The target is the cold shock-like protein CspD from an unclassified member of the Porticoccaceae; the sequence may represent one domain of it.

Target sequence: MADTGRVKWFSNDRGFGFIEPDNGERELFAHHQNIIMEGYKTLKCFQRVTYDVEQGENGRHAVNIIPHETPKPPKRSDTSTEKTSEPDI

The binder is a nanobody, numbered sequentially along its chain rather than by an antibody scheme.

Starting sequence: QVQLVESGGGLVQAGASLRLSCAASGSISDDVMGTMGWYRQAPGKQRELVAAIYIGDDDTNYADSVKGRFTISRDRAKNMVYLQMNSLKPEDTAVYYCNFDRAVGYTSVESWGQGTQVTVSS

Predicted complex (target, then binder):
Amino acid sequence: MADTGRVKWFSNDRGFGFIEPDNGERELFAHHQNIIMEGYKTLKCFQRVTYDVEQGENGRHAVNIIPHETPKPPKRSDTSTEKTSEPDI
Amino acid sequence: QVQLVESGGGLVQAGASLRLSCAASGSISDDVMGTMGWYRQAPGKQRELVAAIYIGDDDTNYADSVKGRFTISRDRAKNMVYLQMNSLKPEDTAVYYCNFDRAVGYTSVESWGQGTQVTVSS
Repeated sequence: MADTGRVKWFSNDRGFGFIEPDNGERELFAHHQNIIMEGYKTLKCFQRVTYDVEQGENGRHAVNIIPHETPKPPKRSDTSTEKTSEPDI
Repeated sequence: QVQLVESGGGLVQAGASLRLSCAASGSISDDVMGTMGWYRQAPGKQRELVAAIYIGDDDTNYADSVKGRFTISRDRAKNMVYLQMNSLKPEDTAVYYCNFDRAVGYTSVESWGQGTQVTVSS
């Protein structure tokens, strides 16, 4: 069964961040290459995710990271329009 | 190492406001990858993230339970982080901890304050 957690923080500029597991274990390194999503691969602070844990000599990493959908505003404060006519191409 | 000292906690009635402050000693470079933020721990519960602010771009995020009531802010020149807590509720009662979380290689290095008690009476 895949693990669940919340993003502690994620840097868009550097493409990495950390995930806090729901099970109380230490945070996991998260690299944008391991995020499964369409379009630009990024995570947002407090975003819920499902992932697998990979253990190595550099510590614990999150892989196969799947972000959950959460109700959140877009980058602009009062616009929440779905653009279904503009899928990722 | 960065040391963090919280202040501003206290005992207040429901509906009141408090402002928490966190003073960071030492230098924090603008190119550090990480966050400063506030966690809280109520009796018998696990410590939970309340609010975080990114070091580089000052983007903010909040726990759902405090959105619209709490505001995190930062004074870069003074190495201060603030948590404005409005419309306080008894369930906000907890020890509030300041946190500085930054990347070092493949790990996160955290600095924690000693905590400041916030008690909200009904």

The site on the target includes strand residues Lys8, Trp9, Phe16, Phe18, Glu20, Phe29 and Phe46, and loop residues Arg14, Asp22, Arg26, Glu27, Cys45 and Asn58. All structures and binding outcomes here are computed predictions, not laboratory measurements. Each variant is made from, and compared with, the best design so far, called the template. Substitutions are always in the binder, and target residues are identified as such.

Problem. Does p.Ala52Tyr + p.Ser108Asp weaken the binder's predicted hold on the target?

Solution. Yes, the predicted hold weakens, and the starting design remains the template. Ala52 in CDR2 only grazes target Cys45, while Ser108 in CDR3 rests on target Phe18 and hydrogen-bonds to target Glu27. The variant has no reliable pose, so its contacts are unknown. Aspartate could repel that glutamate, or tyrosine could be too bulky.

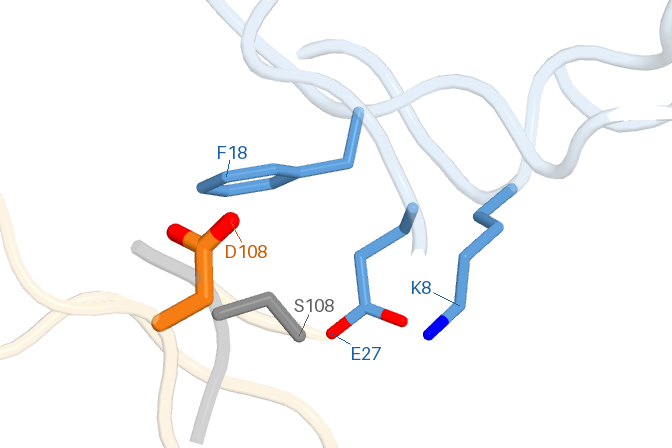
p.Ser108Asp near target Lys8, Phe18 and Glu27, with the variant laid onto the earlier pose (old side chain gray, new orange, target residues blue). The close-ups each come from a single predicted structure, whose polar contacts are dashed; the text goes by what most predictions agree on, which may be fewer bonds.

Problem. Does p.Met33Leu + p.Thr35Met give better predicted affinity than the template has?

Solution. Yes, far better predicted affinity, and this becomes the template. In CDR1, Leu33 keeps methionine's packing against target Trp9, Arg14 and Phe16. Met35 touches target Trp9, as threonine did, and also reaches target Lys8. Framework Tyr39 gains a hydrogen bond to target Glu20, and Tyr54 in CDR2 shifts from target Phe10 to Ser11. Methionine's longer reach may help, but neither substitution is tested alone.

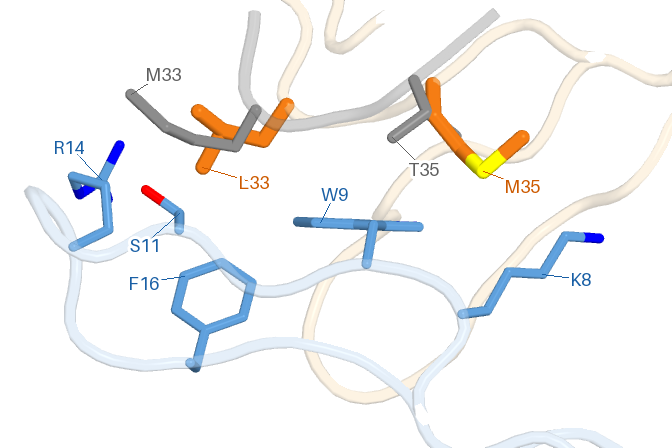
p.Met33Leu + p.Thr35Met with target Lys8, Trp9, Ser11, Arg14 and Phe16.

Problem. What does p.Met35Ile + p.Asn99Gln do to predicted affinity?

Solution. It reduces predicted affinity, so the template stays. The shorter, branched Ile35 keeps target Trp9 but misses target Lys8. Asn99 in CDR3 hydrogen-bonds to that lysine, whereas Gln99 finds no lasting partner. Tyr39 also lets go of target Lys8 and Glu20. Both substitutions plausibly loosen the network around the lysine.

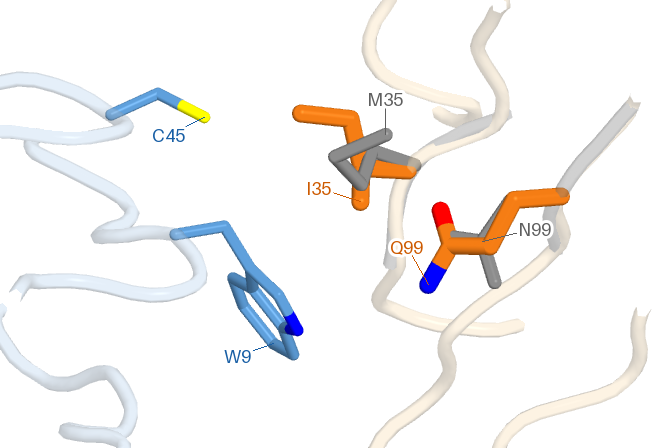
p.Met35Ile + p.Asn99Gln with target Trp9 and Cys45, the old binder laid onto the new pose.

Problem. Indicate whether p.Asn99Tyr raises, lowers or preserves predicted binding.

Solution. It lowers predicted binding and is dropped. Tyrosine hydrogen-bonds to target Lys8 just as asparagine does, but Met35 and Tyr39 lose their contacts with that lysine. The large ring probably preserves its own bond at its neighbors' expense.

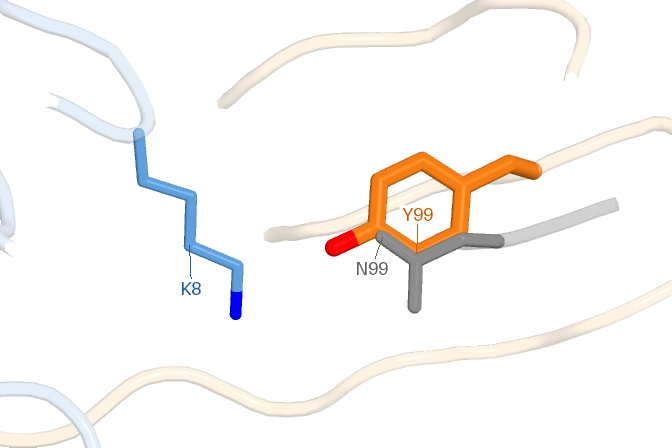
p.Asn99Tyr with target Lys8.

Problem. Where does the p.Asp101Ser variant land relative to the template?

Solution. On par in predicted binding, so the template stays. Asp101 in CDR3 lies against target Lys8 and Trp9 and hydrogen-bonds to the tryptophan, but its charge sits near target Glu27. Serine keeps the lysine contact, gives up the tryptophan and hydrogen-bonds to the glutamate. Relief from repulsion may offset the lost contacts.

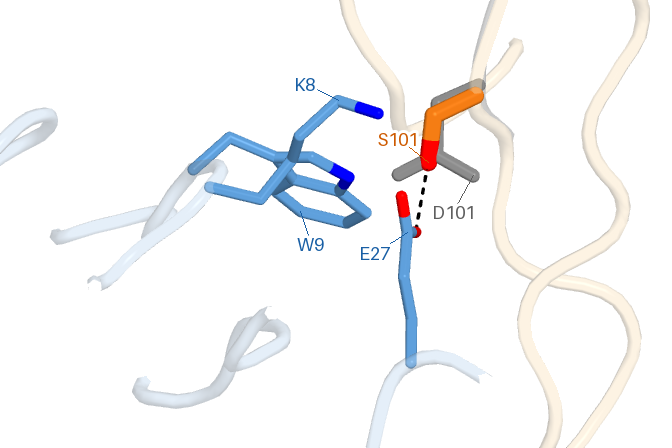
p.Asp101Ser with target Lys8, Trp9 and Glu27.

Problem. Does p.Tyr54Thr + p.Asn99Thr weaken the predicted hold?

Solution. Yes, the predicted hold weakens, and the pair is dropped. Tyr54 packs against target Trp9 and Ser11 and hydrogen-bonds to the serine; threonine merely brushes target Phe10. Thr99 loses the bond to target Lys8, and Tyr39 loses its bond to target Glu20. The cost cannot be apportioned, though it fits the other setbacks at position 99.

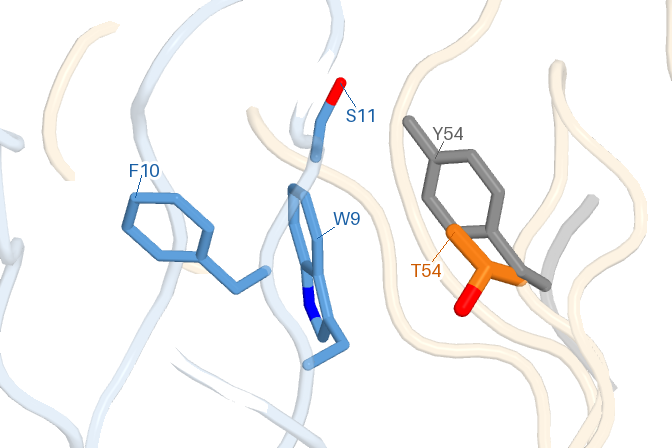
p.Tyr54Thr with target Trp9, Phe10 and Ser11.

Problem. Does p.Glu110Asn give better predicted affinity than the template has?

Solution. Yes, better predicted affinity, making this the template. Glu110 in CDR3 forms a salt bridge with target Lys8 but lies close to target Glu20 and Glu27. Neutral asparagine, both a donor and an acceptor, hydrogen-bonds to target Lys8 and Glu27. Among these acidic neighbors, the negative charge apparently costs more than the salt bridge earns.

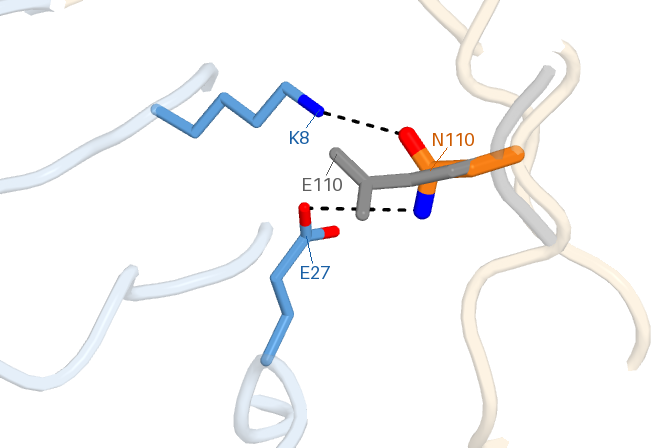
p.Glu110Asn with target Lys8 and Glu27.

Problem. What does p.Gly34Ser do to predicted affinity?

Solution. It reduces predicted affinity and is dropped. Either residue at this CDR1 position only skims target Trp9. Elsewhere, Asp101 gains packing on that tryptophan and Tyr54 loses its bond to target Ser11. These contacts explain little; the loop may need glycine's backbone freedom.

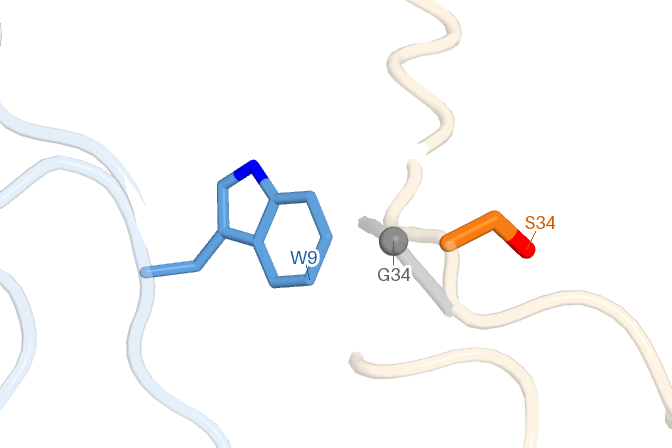
p.Gly34Ser with target Trp9.

Problem. Indicate whether p.Met35Leu + p.Thr107Ile raises, lowers or preserves predicted binding.

Solution. It lowers predicted binding, so the template stays. Leu35 keeps methionine's contacts with target Lys8 and Trp9, and position 107 in CDR3 scarcely meets target Phe18 before or after. Asn61 in CDR2 loses a hydrogen bond to target Lys44, while Ser108 gains packing on target Glu27. The contacts give no clear cause.

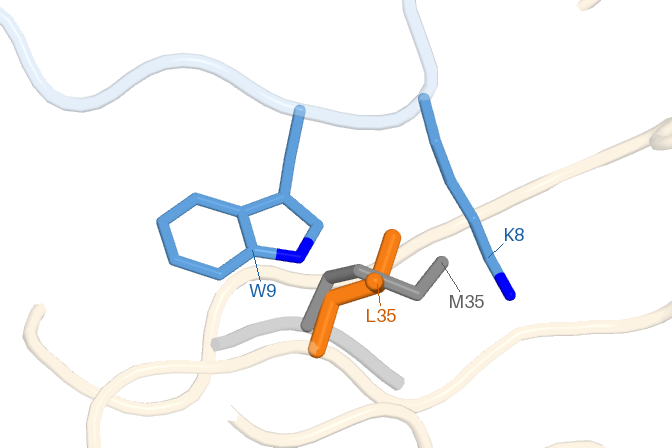
p.Met35Leu with target Lys8 and Trp9.

Problem. Where does the p.Gly34Glu variant land relative to the template?

Solution. Below it in predicted binding, and it is dropped. Unlike glycine, glutamate packs against target Trp9 and forms a salt bridge with target Arg14. However, Leu33 loses target Trp9, Arg14 and Phe16. The new side chain seems to reshape the loop, displacing a more useful neighbor.

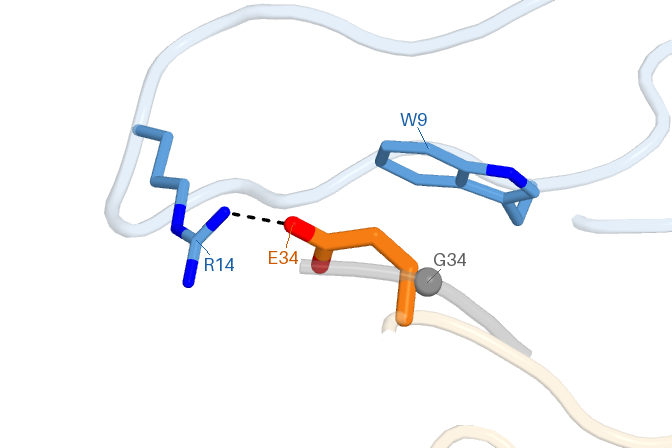
p.Gly34Glu with target Trp9 and Arg14.

Problem. Does p.Met35Tyr + p.Thr107Gln weaken the predicted hold?

Solution. Yes, the predicted hold is far weaker, and the template stays. Tyr35 keeps target Trp9 and bonds to the backbone of target Phe10, but abandons target Lys8. Gln107 only grazes target Phe18 and Asn58. Leu33 loses target Trp9, and Asn110 its bond to target Glu27. Crowding by the rigid ring is plausible, though glutamine may contribute.

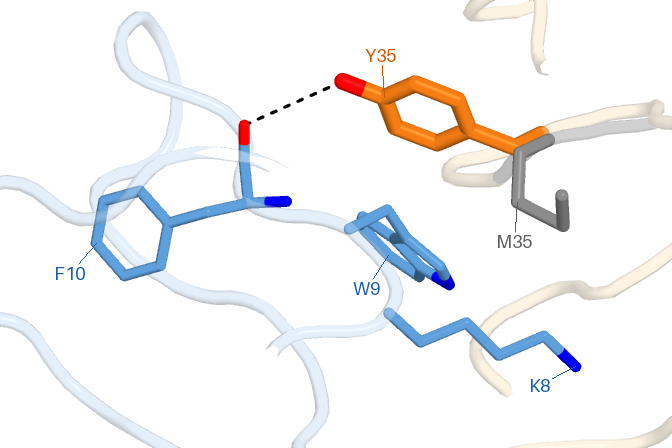
p.Met35Tyr with target Lys8, Trp9 and Phe10.

Problem. Does p.Ala103Phe give better predicted affinity than the template has?

Solution. No, far poorer predicted affinity, and it is dropped. Ala103 in CDR3 nestles against target Trp9, Phe16 and Phe18. With phenylalanine, no trustworthy pose emerges. An aromatic patch might seem to invite another ring, but there is probably room only for something small.

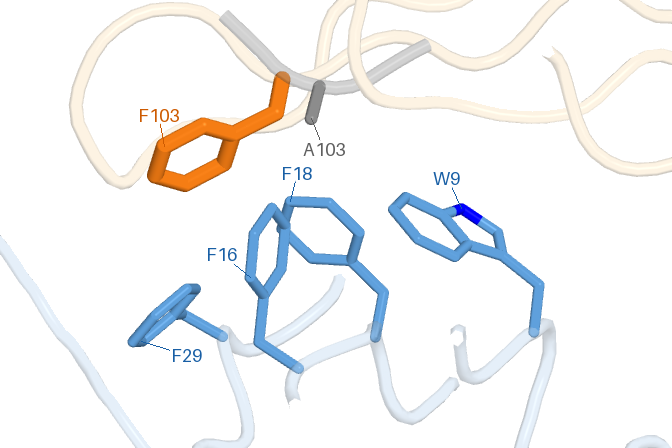
p.Ala103Phe with target Trp9, Phe16, Phe18 and Phe29.

Problem. What does p.Asn61His + p.Thr107Leu do to predicted affinity?

Solution. It leaves predicted affinity about the same, so the template stays. His61 retains asparagine's packing on target Cys45 and Phe46 without the bond to target Lys44. Leu107 just brushes target Phe18 and Arg26, and Tyr54 trades target Ser11 for the backbone of target Phe10. The Lys44 bond therefore looks dispensable.

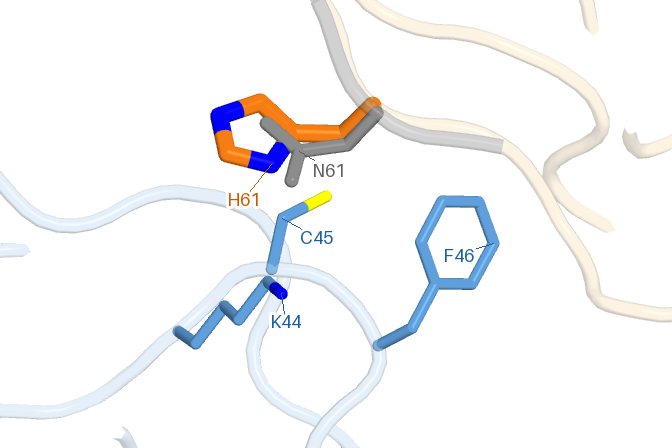
p.Asn61His with target Lys44, Cys45 and Phe46.

Problem. Indicate whether p.Tyr54Gly + p.Asp101Ser raises, lowers or preserves predicted binding.

Solution. It raises predicted binding, and both substitutions enter the template. Gly54 gives up tyrosine's contacts with target Trp9 and Ser11. Ser101 still touches target Lys8, shedding aspartate's salt bridge to it, the bond to target Trp9 and the repulsion from target Glu27. Ser108 gains packing on that glutamate. Serine alone was neutral on an earlier template, so the gain may depend on glycine, on Asn110 or on the combination.

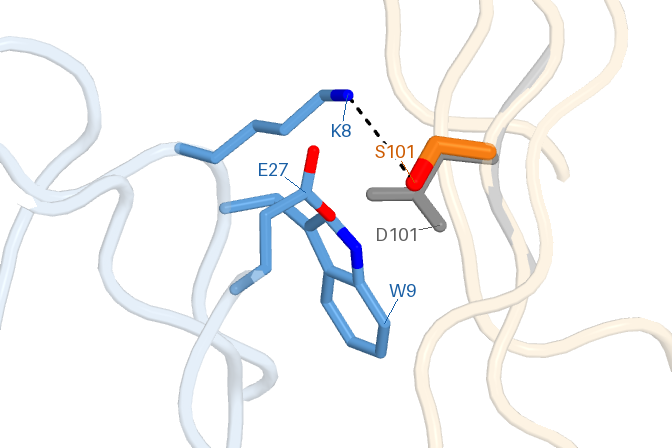
p.Asp101Ser with target Lys8, Trp9 and Glu27.

Problem. Where does the p.Ser101Asp + p.Asn110Asp variant land relative to the template?

Solution. Far below it in predicted binding, and it is dropped. Both aspartates form salt bridges with target Lys8, and Asp101 regains target Trp9. Yet both lie near target Glu27, which loses its bond from position 110 and its packing with Ser108. Concentrated negative charge likely outweighs the attraction to the lysine.

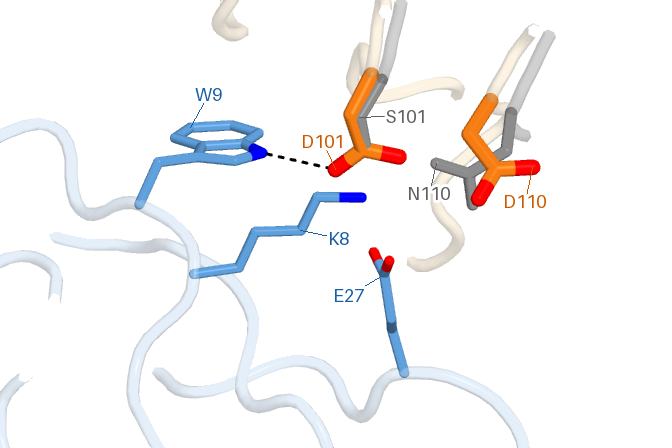
p.Ser101Asp + p.Asn110Asp with target Lys8, Trp9 and Glu27.

Problem. Does p.Ala103Lys + p.Ser108Tyr weaken the predicted hold?

Solution. Yes, the predicted hold is far weaker, and the template stays. Large side chains replace the alanine against target Trp9, Phe16 and Phe18 and the serine against target Phe18 and Glu27. The model finds no dependable pose. Crowding is a likely cause, although either substitution could be responsible.

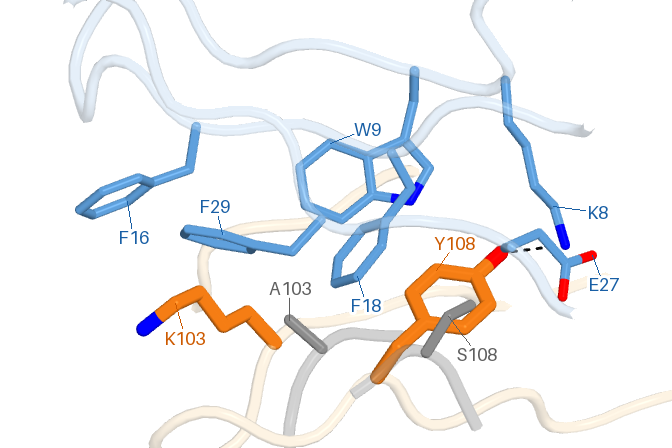
p.Ala103Lys + p.Ser108Tyr with target Lys8, Trp9, Phe16, Phe18, Glu27 and Phe29.

Problem. Does p.Ala52Ser + p.Ala103Pro give better predicted affinity than the template has?

Solution. No, poorer predicted affinity, so the pair is dropped. Ser52, like alanine, hardly reaches target Cys45. Pro103 retains target Trp9, Phe16 and Phe18, but Leu33 loses the tryptophan. Proline seems compact enough to fit, yet it may constrain the loop; the serine's share is unknown.

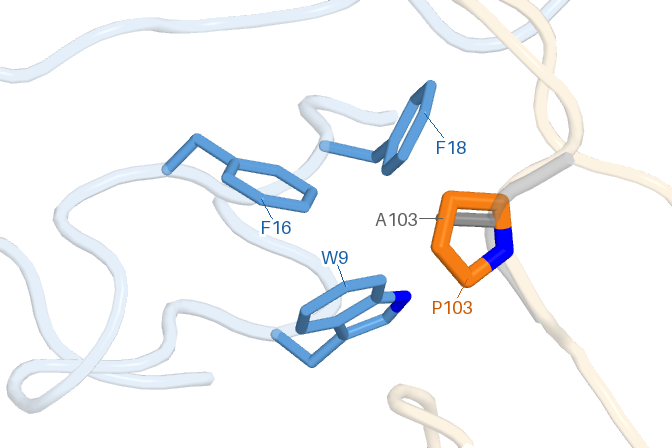
p.Ala103Pro with target Trp9, Phe16 and Phe18.

Problem. What does p.Gly34Lys do to predicted affinity?

Solution. It reduces predicted affinity, and the template stays. Lysine adds packing on target Trp9 but brings positive charge near target Arg14, and Leu33 again loses target Trp9, Arg14 and Phe16. Since serine and glutamate also fare worse, losing glycine probably matters more than the charge introduced.

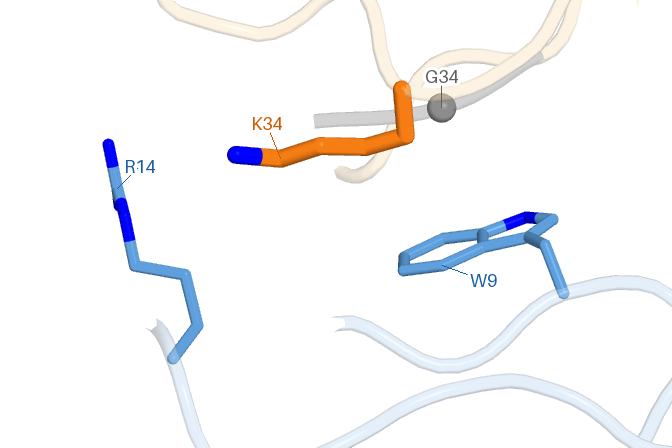
p.Gly34Lys with target Trp9 and Arg14.

Problem. Indicate whether p.Ser101Asp + p.Ser108Ile raises, lowers or preserves predicted binding.

Solution. It greatly lowers predicted binding and is dropped. Asp101 bridges to target Lys8 and touches target Phe18, but again sits near target Glu27. Ile108 packs against target Phe18, Glu27 and Leu28, and its backbone bonds to target Arg26, but serine's bond to the glutamate is gone. The pose shifts: CDR2 gains bonds to target Ser11 and Arg14, while Leu33 loses target Trp9, Met35 loses target Lys8 and Tyr39 loses its bond to target Glu20. Added bulk and charge may together unseat the binder.

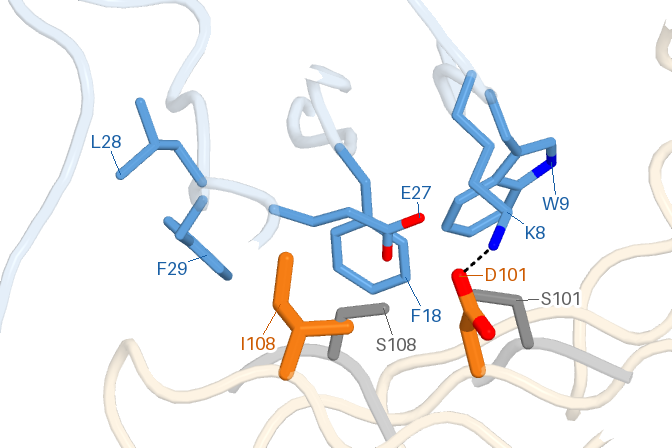
p.Ser101Asp + p.Ser108Ile with target Lys8, Trp9, Phe18, Glu27, Leu28 and Phe29.

The best design overall carries p.Met33Leu + p.Thr35Met + p.Tyr54Gly + p.Asp101Ser + p.Glu110Asn. It is predicted to bind far better than the starting design, with a confidently modelled interface.

Final sequence: QVQLVESGGGLVQAGASLRLSCAASGSISDDVLGMMGWYRQAPGKQRELVAAIGIGDDDTNYADSVKGRFTISRDRAKNMVYLQMNSLKPEDTAVYYCNFSRAVGYTSVNSWGQGTQVTVSS

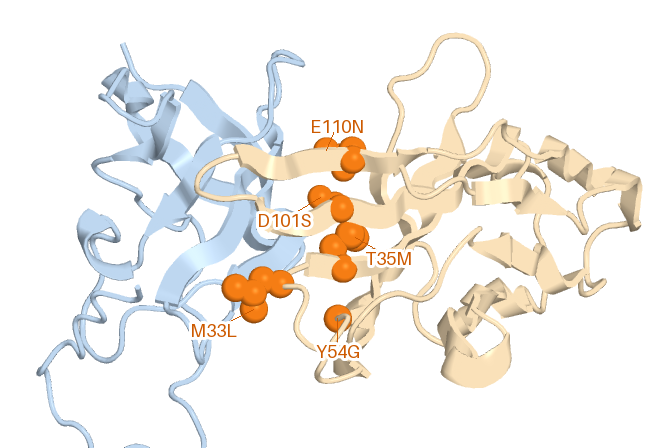
The whole final complex, with the target pale blue, the binder pale orange and side chains that differ from the start as orange spheres.

On the target's aromatic face, the predictions favor closely fitted nonpolar side chains: Leu33 against target Trp9, Arg14 and Phe16, flexible Met35 across target Lys8 and Trp9, and small Ala103 against target Trp9, Phe16 and Phe18. Position 34 does best as glycine. Binder Tyr106 covers target Phe29 and Asn58, while Leu49, Asn61 and Ala63 meet target Phe46. Position 54 needs no side chain in this setting.

Around target Lys8, Glu20 and Glu27, the predictions favor neutral polar residues: Tyr39, Asn99, Ser101, Ser108 and Asn110. They disfavor bulk at binder positions 99, 103 and probably 108, and acidic side chains clustered near target Glu27, even when these form salt bridges with target Lys8. Above all, they disfavor new contacts that displace Leu33 or dismantle the network around that lysine.